The target is a rhodanese domain-containing protein from Chitinophaga.

Target sequence: MRITTTRLFGLAEIPAEEVRERLQQPDFYIYDNTPVSSYRRHHLPGATHLDPGDYSASDLAPDKAATLVFYCSDALCGAAPYAAKRARNMGFEHVYVMTAGISVWLRKGFPVESEIKSGAA

Starting minibinder sequence: QPFSDMSEEDQKSIASQLVSTFSSMKRRARREGMSKEALWNEFREFANKFGLSDEEAREIFEKHYDQ

Structure prediction before any mutation:
């Protein structure tokens, strides 16, 4: 049984189903670590794009007690665990990685947002 | 699993992720004035999580540092 990249970074995981159930919750923030072109084509509802190595604490939720969820393309992608580890080092208390990534989200038929209007949505 | 033991396809996928994330790290390093040594330690730790040895990580680092 293979250990996930999330677990190699010592981070907690959150299943895609739980993220879907909590999309509308206050103090629940979703950060997309896929390439910006992918983000524009599709992302989880309400997700903010973050450059995994270049974002700063001011780009994150104002309250360190908020729940932060990071994701990228799939379970093998290291961008989200890396970005999440940085958030933990900034003092955020509740940091999770949706290890399944957007690939599983799409395969389950879960809703997405897009910044590209023609033909997509 | 060591990087050298992975399939060629997995190695290419991992290398692509490392290069992409390294570009992010470099942008922040320039903005924050990080030394090359500090940037190397951060990149090395990241690459080691993917099973790269320090030598393998150094090769990617040096190839892309000036890009």
């Amino acid at each position: 049984m293979r250990i996930t990249t999330t677990r190699l970074f010592g981070l907690a995981e959150i299943p895609a189903e739980e993220v879907r159930e909590r999309l509308q919750q206050p103090d629940f923030y979703i950060y997309d670590n896929t390439p910006v072109s992918s983000y524009r084509r599709h992302h989880l509802p309400g997700a903010t794009h973050l450059d995994p190595g270049d974002y700063s604490a001011s780009d994150l939720a104002p309250d360190k007690a908020a729940t932060l969820v990071f994701y990228c393309s799939d379970a093998l992608c290291g961008a989200a665990p890396y970005a999440a580890k940085r958030a933990r080092n900034m003092g955020f208390e509740h940091v999770y990685v949706m290890t399944a990534g957007i690939s599983v989200w799409l395969r389950k038929g879960f809703p997405v947002e897009s910044e590209i209007k023609s033909g997509a949505a | 699993q060591p990087f050298s033991d992975m399939s060629e396809e997995d190695q290419k996928s991992i290398a692509s992720q490392l290069v992409s994330t390294f570009s992010s790290m470099k942008r922040r390093a320039r903005r924050e004035g990080m030394s090359k040594e500090a940037l190397w330690n951060e990149f090395r730790e990241f690459a080691n999580k993917f099973g790269l040895s320090d030598e393998e990580a150094r090769e990617i680092f040096e190839k892309h540092y000036d890009q």

Every structure and every effect on binding described here is predicted by computation, not measured.

## Variant 1: E42I

E42I scores below the starting design, which remains the parent sequence. In the parent, E42 on binder helix 2 lies against target Y82 and hydrogen bonds to it. Isoleucine has no polar group to accept a bond from the tyrosine hydroxyl, which may explain the drop, although the variant cannot be placed reliably on the target.

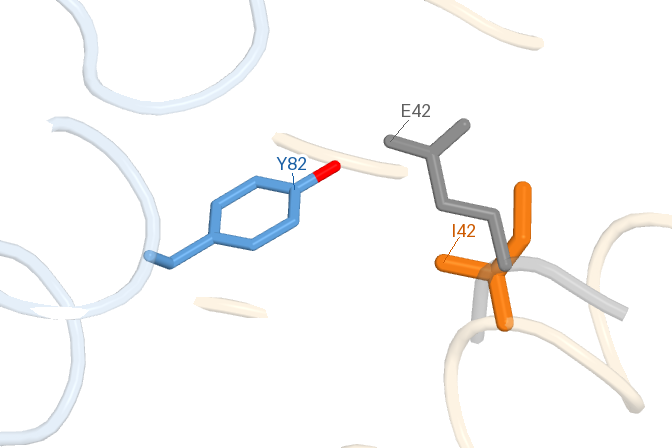
E42I beside target Y82, with the old side chain in gray, the new one in orange and the target in blue. Dashes in these pictures mark polar contacts in a single prediction; the discussion ignores those that don't recur across predictions.

## Variant 2: R28L

With R28L, the design scores far below the parent sequence. R28, on binder helix 1, hydrogen bonds to target Y82 and the G53 backbone, and rests against target G53 and R86 despite sharing the latter's charge. The variant's binding geometry is uncertain, but leucine's side chain can form neither bond, and that loss probably outweighs any relief of charge repulsion.

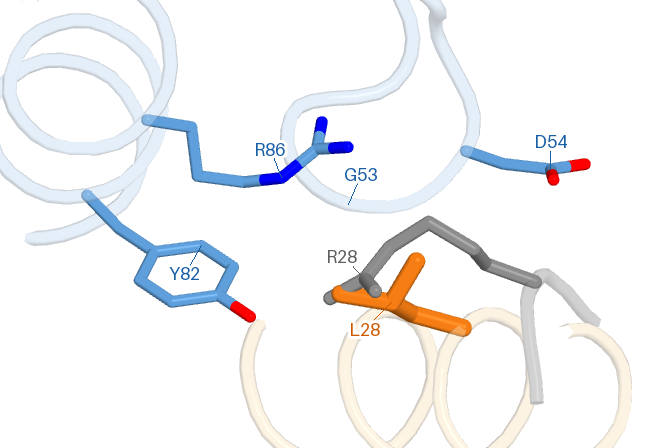
R28L with target G53, D54, Y82 and R86.

## Variant 3: S24R

S24R scores far below the parent sequence. The small S24 on binder helix 1 sits against G53 in a target loop and hydrogen bonds to neighbouring D51. No dependable model of the complex emerges with arginine. Its charge might seem suited to this acidic loop, but there is probably too little room for so long a side chain.

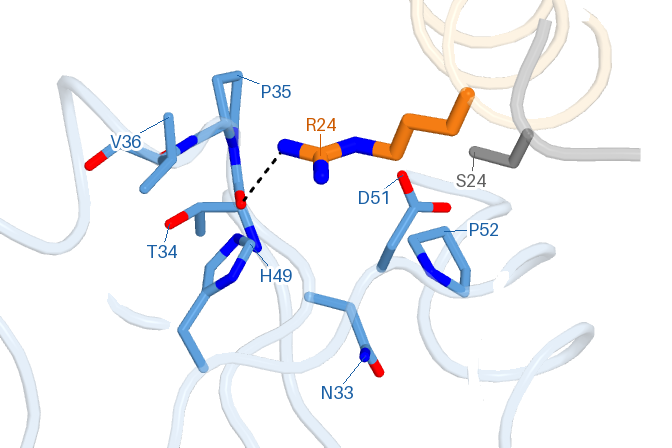
S24R with target residues including N33, V36, H49, D51 and P52.

## Variant 4: T21R/R27E

Together, T21R/R27E score far below the parent sequence. On binder helix 1, T21 touches target Y82, while R27 forms salt bridges with target D51 and D54. Glutamate would face two like charges, and arginine at 21 would bring a charge close to the aromatic ring. Either could be costly, but the two change together and the variant's placement is unresolved.

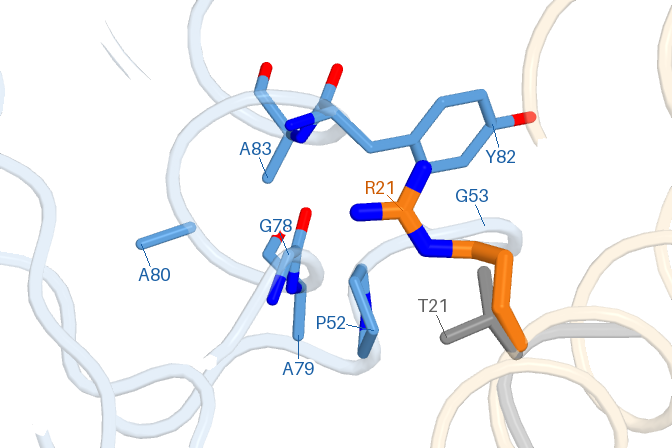
T21R, with the variant laid onto the parent's pose, near target P52, G53, A79 and Y82.

## Variant 5: Q17F/R31K

The Q17F/R31K variant scores far below the parent sequence. Both positions lie on binder helix 1, where Q17 hydrogen bonds to the backbone of target G78, and R31 holds target D54 through a salt bridge and a bond to its backbone. Phenylalanine cannot replace glutamine's bond, and lysine keeps the charge without arginine's branched set of donors. The modelled complex is unreliable, and neither substitution can be blamed alone.

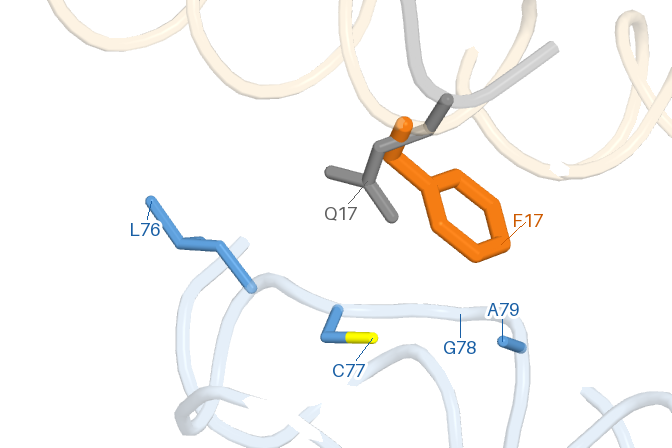
Q17F with target L76, C77, G78 and A79.

## Variant 6: M25L

M25L scores below the parent sequence. M25 on binder helix 1 rests against target Y82, whereas leucine only grazes Y82 and G53. Elsewhere, binder S24 gains a hydrogen bond to the target G53 backbone and binder F50 meets target T5, without making up the difference. The longer, flexible methionine seems to reach the tyrosine better than a branched side chain does.

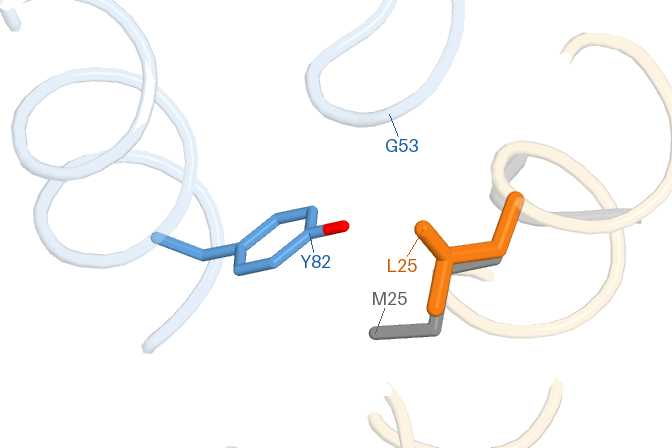
M25L with target G53 and Y82.

## Variant 7: T21K

On its own, T21K scores far below the parent sequence. Lysine replaces the binder threonine that touches target Y82, and the prediction no longer settles on a trustworthy arrangement. As may also be true of arginine in variant 4, a long, charged side chain appears ill suited to a site where it could be partly shielded from water.

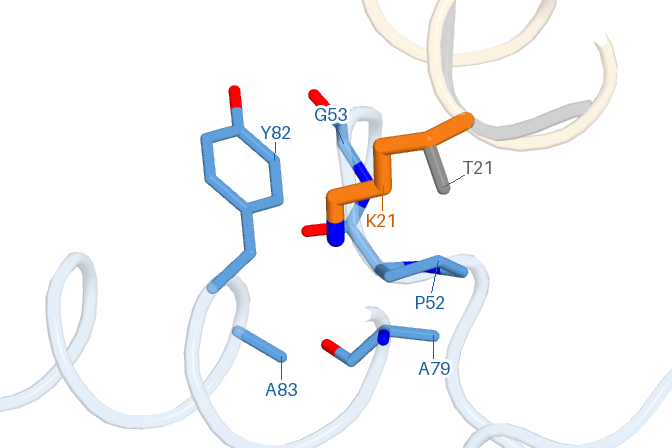
T21K, with the variant laid onto the parent's pose, among target P52, G53, A79, Y82 and A83.

## Variant 8: T21L

T21L scores far above the parent sequence and is carried forward. Binder L21 keeps the contact with target Y82 and also reaches target P52. About one helical turn away, binder S24 gains hydrogen bonds to the backbones of target G53 and D54, while binder K49 loses its packing against target L8.

Leucine plausibly fills a nonpolar space between the proline and the tyrosine, helping helix 1 sit closely against the acidic loop. Such a site would also account for the poor showing of the variants with lysine or arginine here.

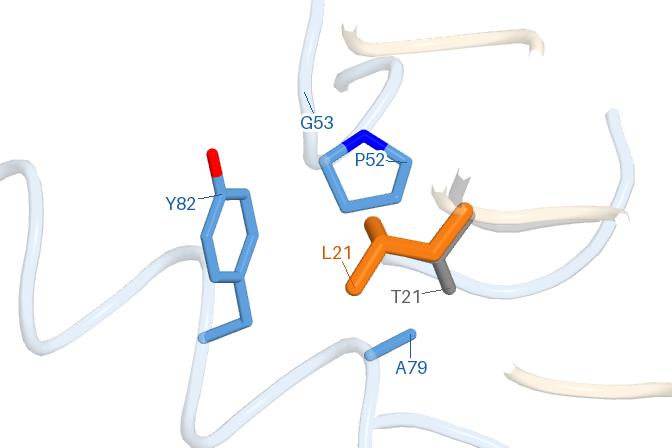
T21L with target P52, G53, A79 and Y82.

## Variant 9: S24H

S24H scores far below the parent sequence, which now carries L21. In this parent, binder S24 nestles against target G53 and hydrogen bonds to D51 and to the backbones of G53 and D54. The variant's own contacts cannot be read with confidence. Histidine can form hydrogen bonds, but its ring, like the arginine of variant 3, is probably too bulky for this close approach.

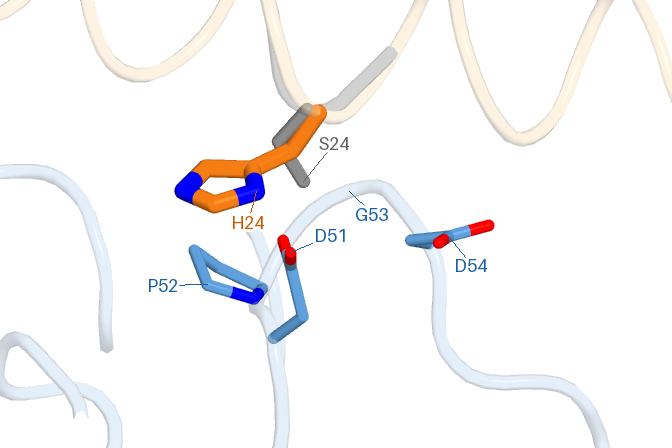
S24H, with the variant laid onto the parent's pose, beside target D51, P52, G53 and D54.

## Variant 10: S24N/R27H

With S24N/R27H, the design scores far below the parent sequence. Both binder positions face the target's acidic loop, and the variant has no well-defined placement there. Asparagine may disturb the hydrogen bonds that the smaller serine makes, while the shorter, mostly neutral histidine is unlikely to preserve R27's salt bridges with target D51 and D54. Their separate effects remain unknown.

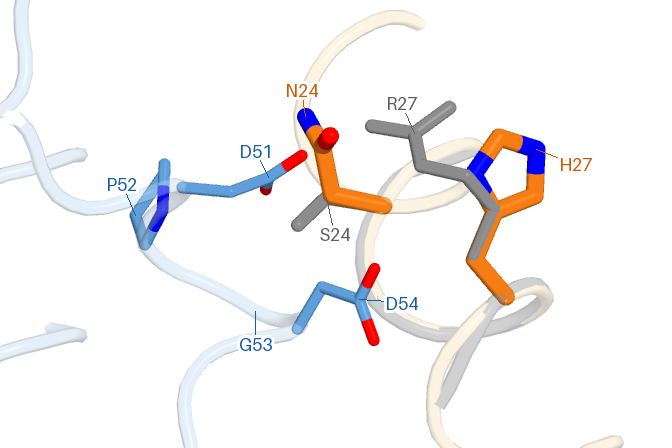
S24N/R27H, with the variant laid onto the parent's pose, beside target D51, P52, G53 and D54.

## Variant 11: D10R/A15V

D10R/A15V scores above the parent sequence, and both substitutions are kept. On binder helix 1, D10 forms a salt bridge with target R2, whereas R10 lies against target L76, a contact that arginine's long hydrocarbon stem could support. Binder position 15 makes no consistent target contact as either alanine or valine. The contacts do not clearly explain the gain, and neither substitution is tested alone.

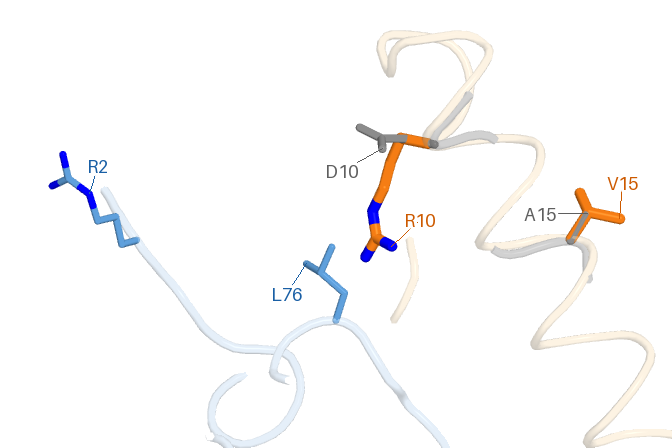
D10R/A15V with target R2 and L76.

## Variant 12: F46L

The F46L variant scores above the parent sequence and takes its place. F46 on binder helix 2 touches target F9, G78 and Y82, and leucine keeps both aromatic partners while giving up G78. Binder L21 also trades its contact with target Y82 for one with A79. The smaller side chain at 46 may let the two helices settle more comfortably on this nonpolar surface.

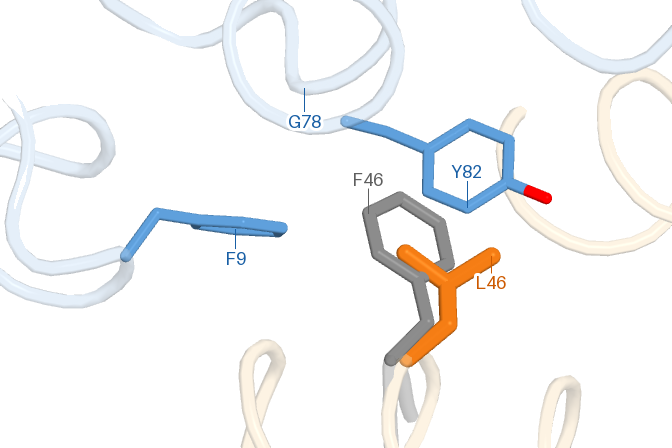
F46L with target F9, G78 and Y82.

## Variant 13: E42F

E42F scores far below the updated parent sequence. Binder E42 loses its hydrogen bond to target Y82, and phenylalanine finds no lasting contact in exchange. Binder R28 also loses its own bond to Y82 and its packing against target G53 and D54. This suggests that the glutamate helps organize a polar network around the tyrosine, which would fit the drop with E42I too.

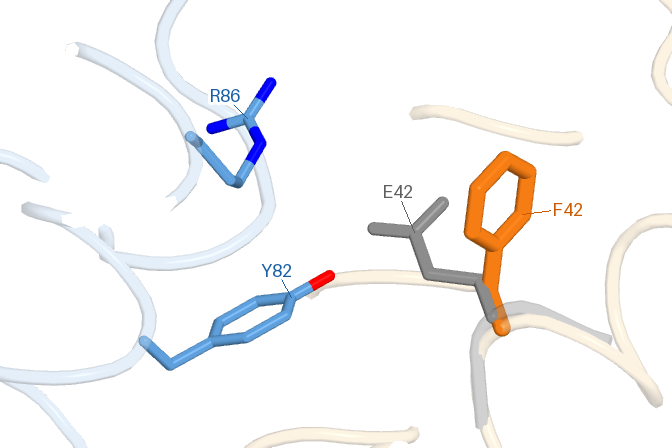
E42F with target Y82 and R86.

## Variant 14: E37Q/E55K

E37Q/E55K scores about level with the parent sequence and is not adopted. Position 37 on binder helix 2 and position 55 on helix 3 have no persistent contact with the target, before or after. Binder K49 loses its hydrogen bond to the backbone of target L8, but this loss and the shift toward positive charge have little net effect.

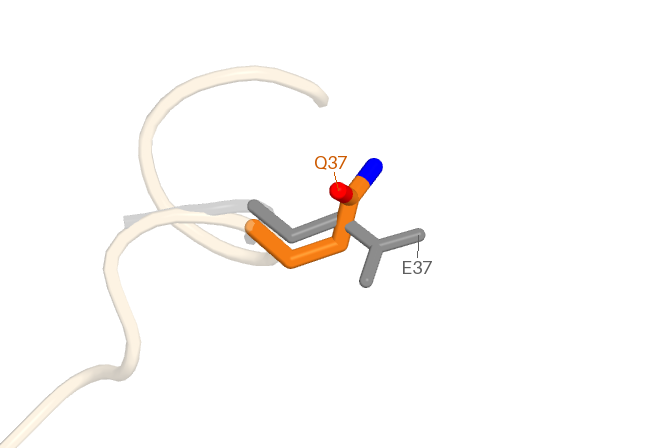
E37Q from the double substitution, with no target residue close enough to be drawn.

## Variant 15: E37Q

E37Q alone scores much the same as the parent sequence, so E37 stays. Neither glutamate nor glutamine at this binder position engages the target consistently. Taken with variant 14, this suggests that E37Q and E55K are each close to neutral, with no large opposing effects hidden in the pair.

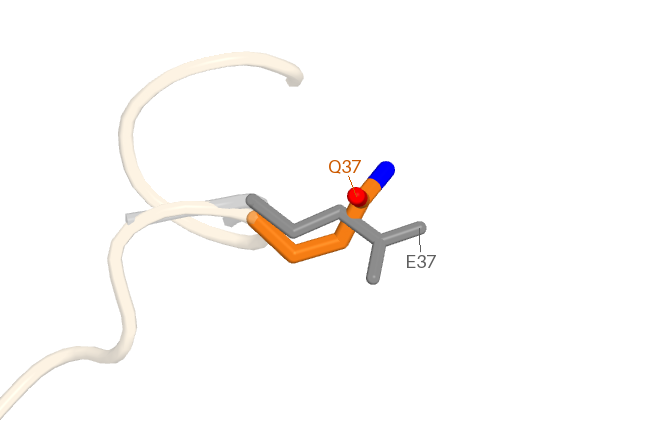
The single substitution E37Q, with no target residue near enough to appear.

## Variant 16: E42Y

With E42Y, the design scores far below the parent sequence. Tyrosine at binder position 42 makes no sustained target contact, so its hydroxyl does not restore the bond to target Y82. Binder R28 again loses its bond to Y82, R27 its salt bridge with target D54, and K49 its bond to the target L8 backbone. A new contact between binder Q17 and target C77 does not compensate. As with phenylalanine, replacing the glutamate seems to unsettle polar contacts beyond its own.

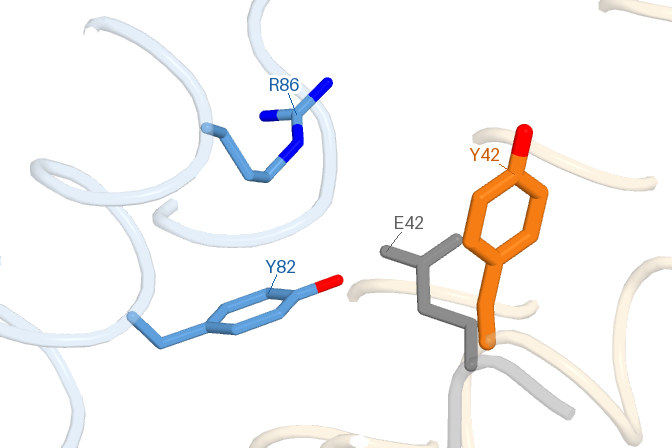
E42Y with target Y82 and R86.

## The best design and what the predictions favor

The best design is variant 12, which carries D10R/A15V/T21L/F46L. It scores far above the starting design, and its interface is predicted with confidence.

Final sequence: QPFSDMSEERQKSIVSQLVSLFSSMKRRARREGMSKEALWNEFRELANKFGLSDEEAREIFEKHYDQ

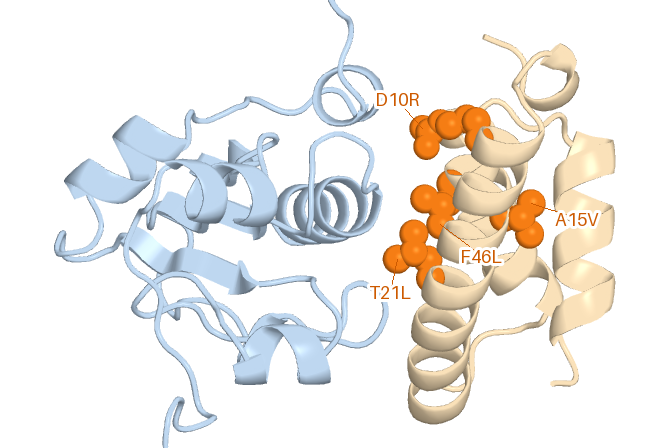
The whole final complex, with the target in pale blue, the binder in pale orange and the side chains that differ from the start as orange spheres.

Against the target's acidic loop, from D51 to D54, the predictions favor a small hydrogen-bonding residue with arginines nearby. Binder S24 fits close to the loop's backbone, R27 and R31 pair with its aspartates, and R28 links it to target Y82. Farther along helix 1, binder Q17 bonds to the backbones of target L76 and G78. The evidence is most direct for S24 and R28, since positions 17, 27 and 31 change only in double substitutions.

On the neighbouring nonpolar surface, the predictions favor hydrophobic side chains of particular shapes. Binder leucine at 21, the largest gain in the series, meets target P52 and A79. Methionine is preferred to leucine at 25 against target Y82, and leucine to phenylalanine at 46 against target F9 and Y82. Binder R10, K49 and F50 add contacts with target L76, F9 and G78, respectively. Target Y82 also appears to need a polar partner, supplied by binder E42.

For predicted binding, the things to avoid in the binder are bulk at 24, positive charge at 21, loss of the arginines facing the acidic loop, and a hydrophobic or aromatic replacement for the glutamate at 42.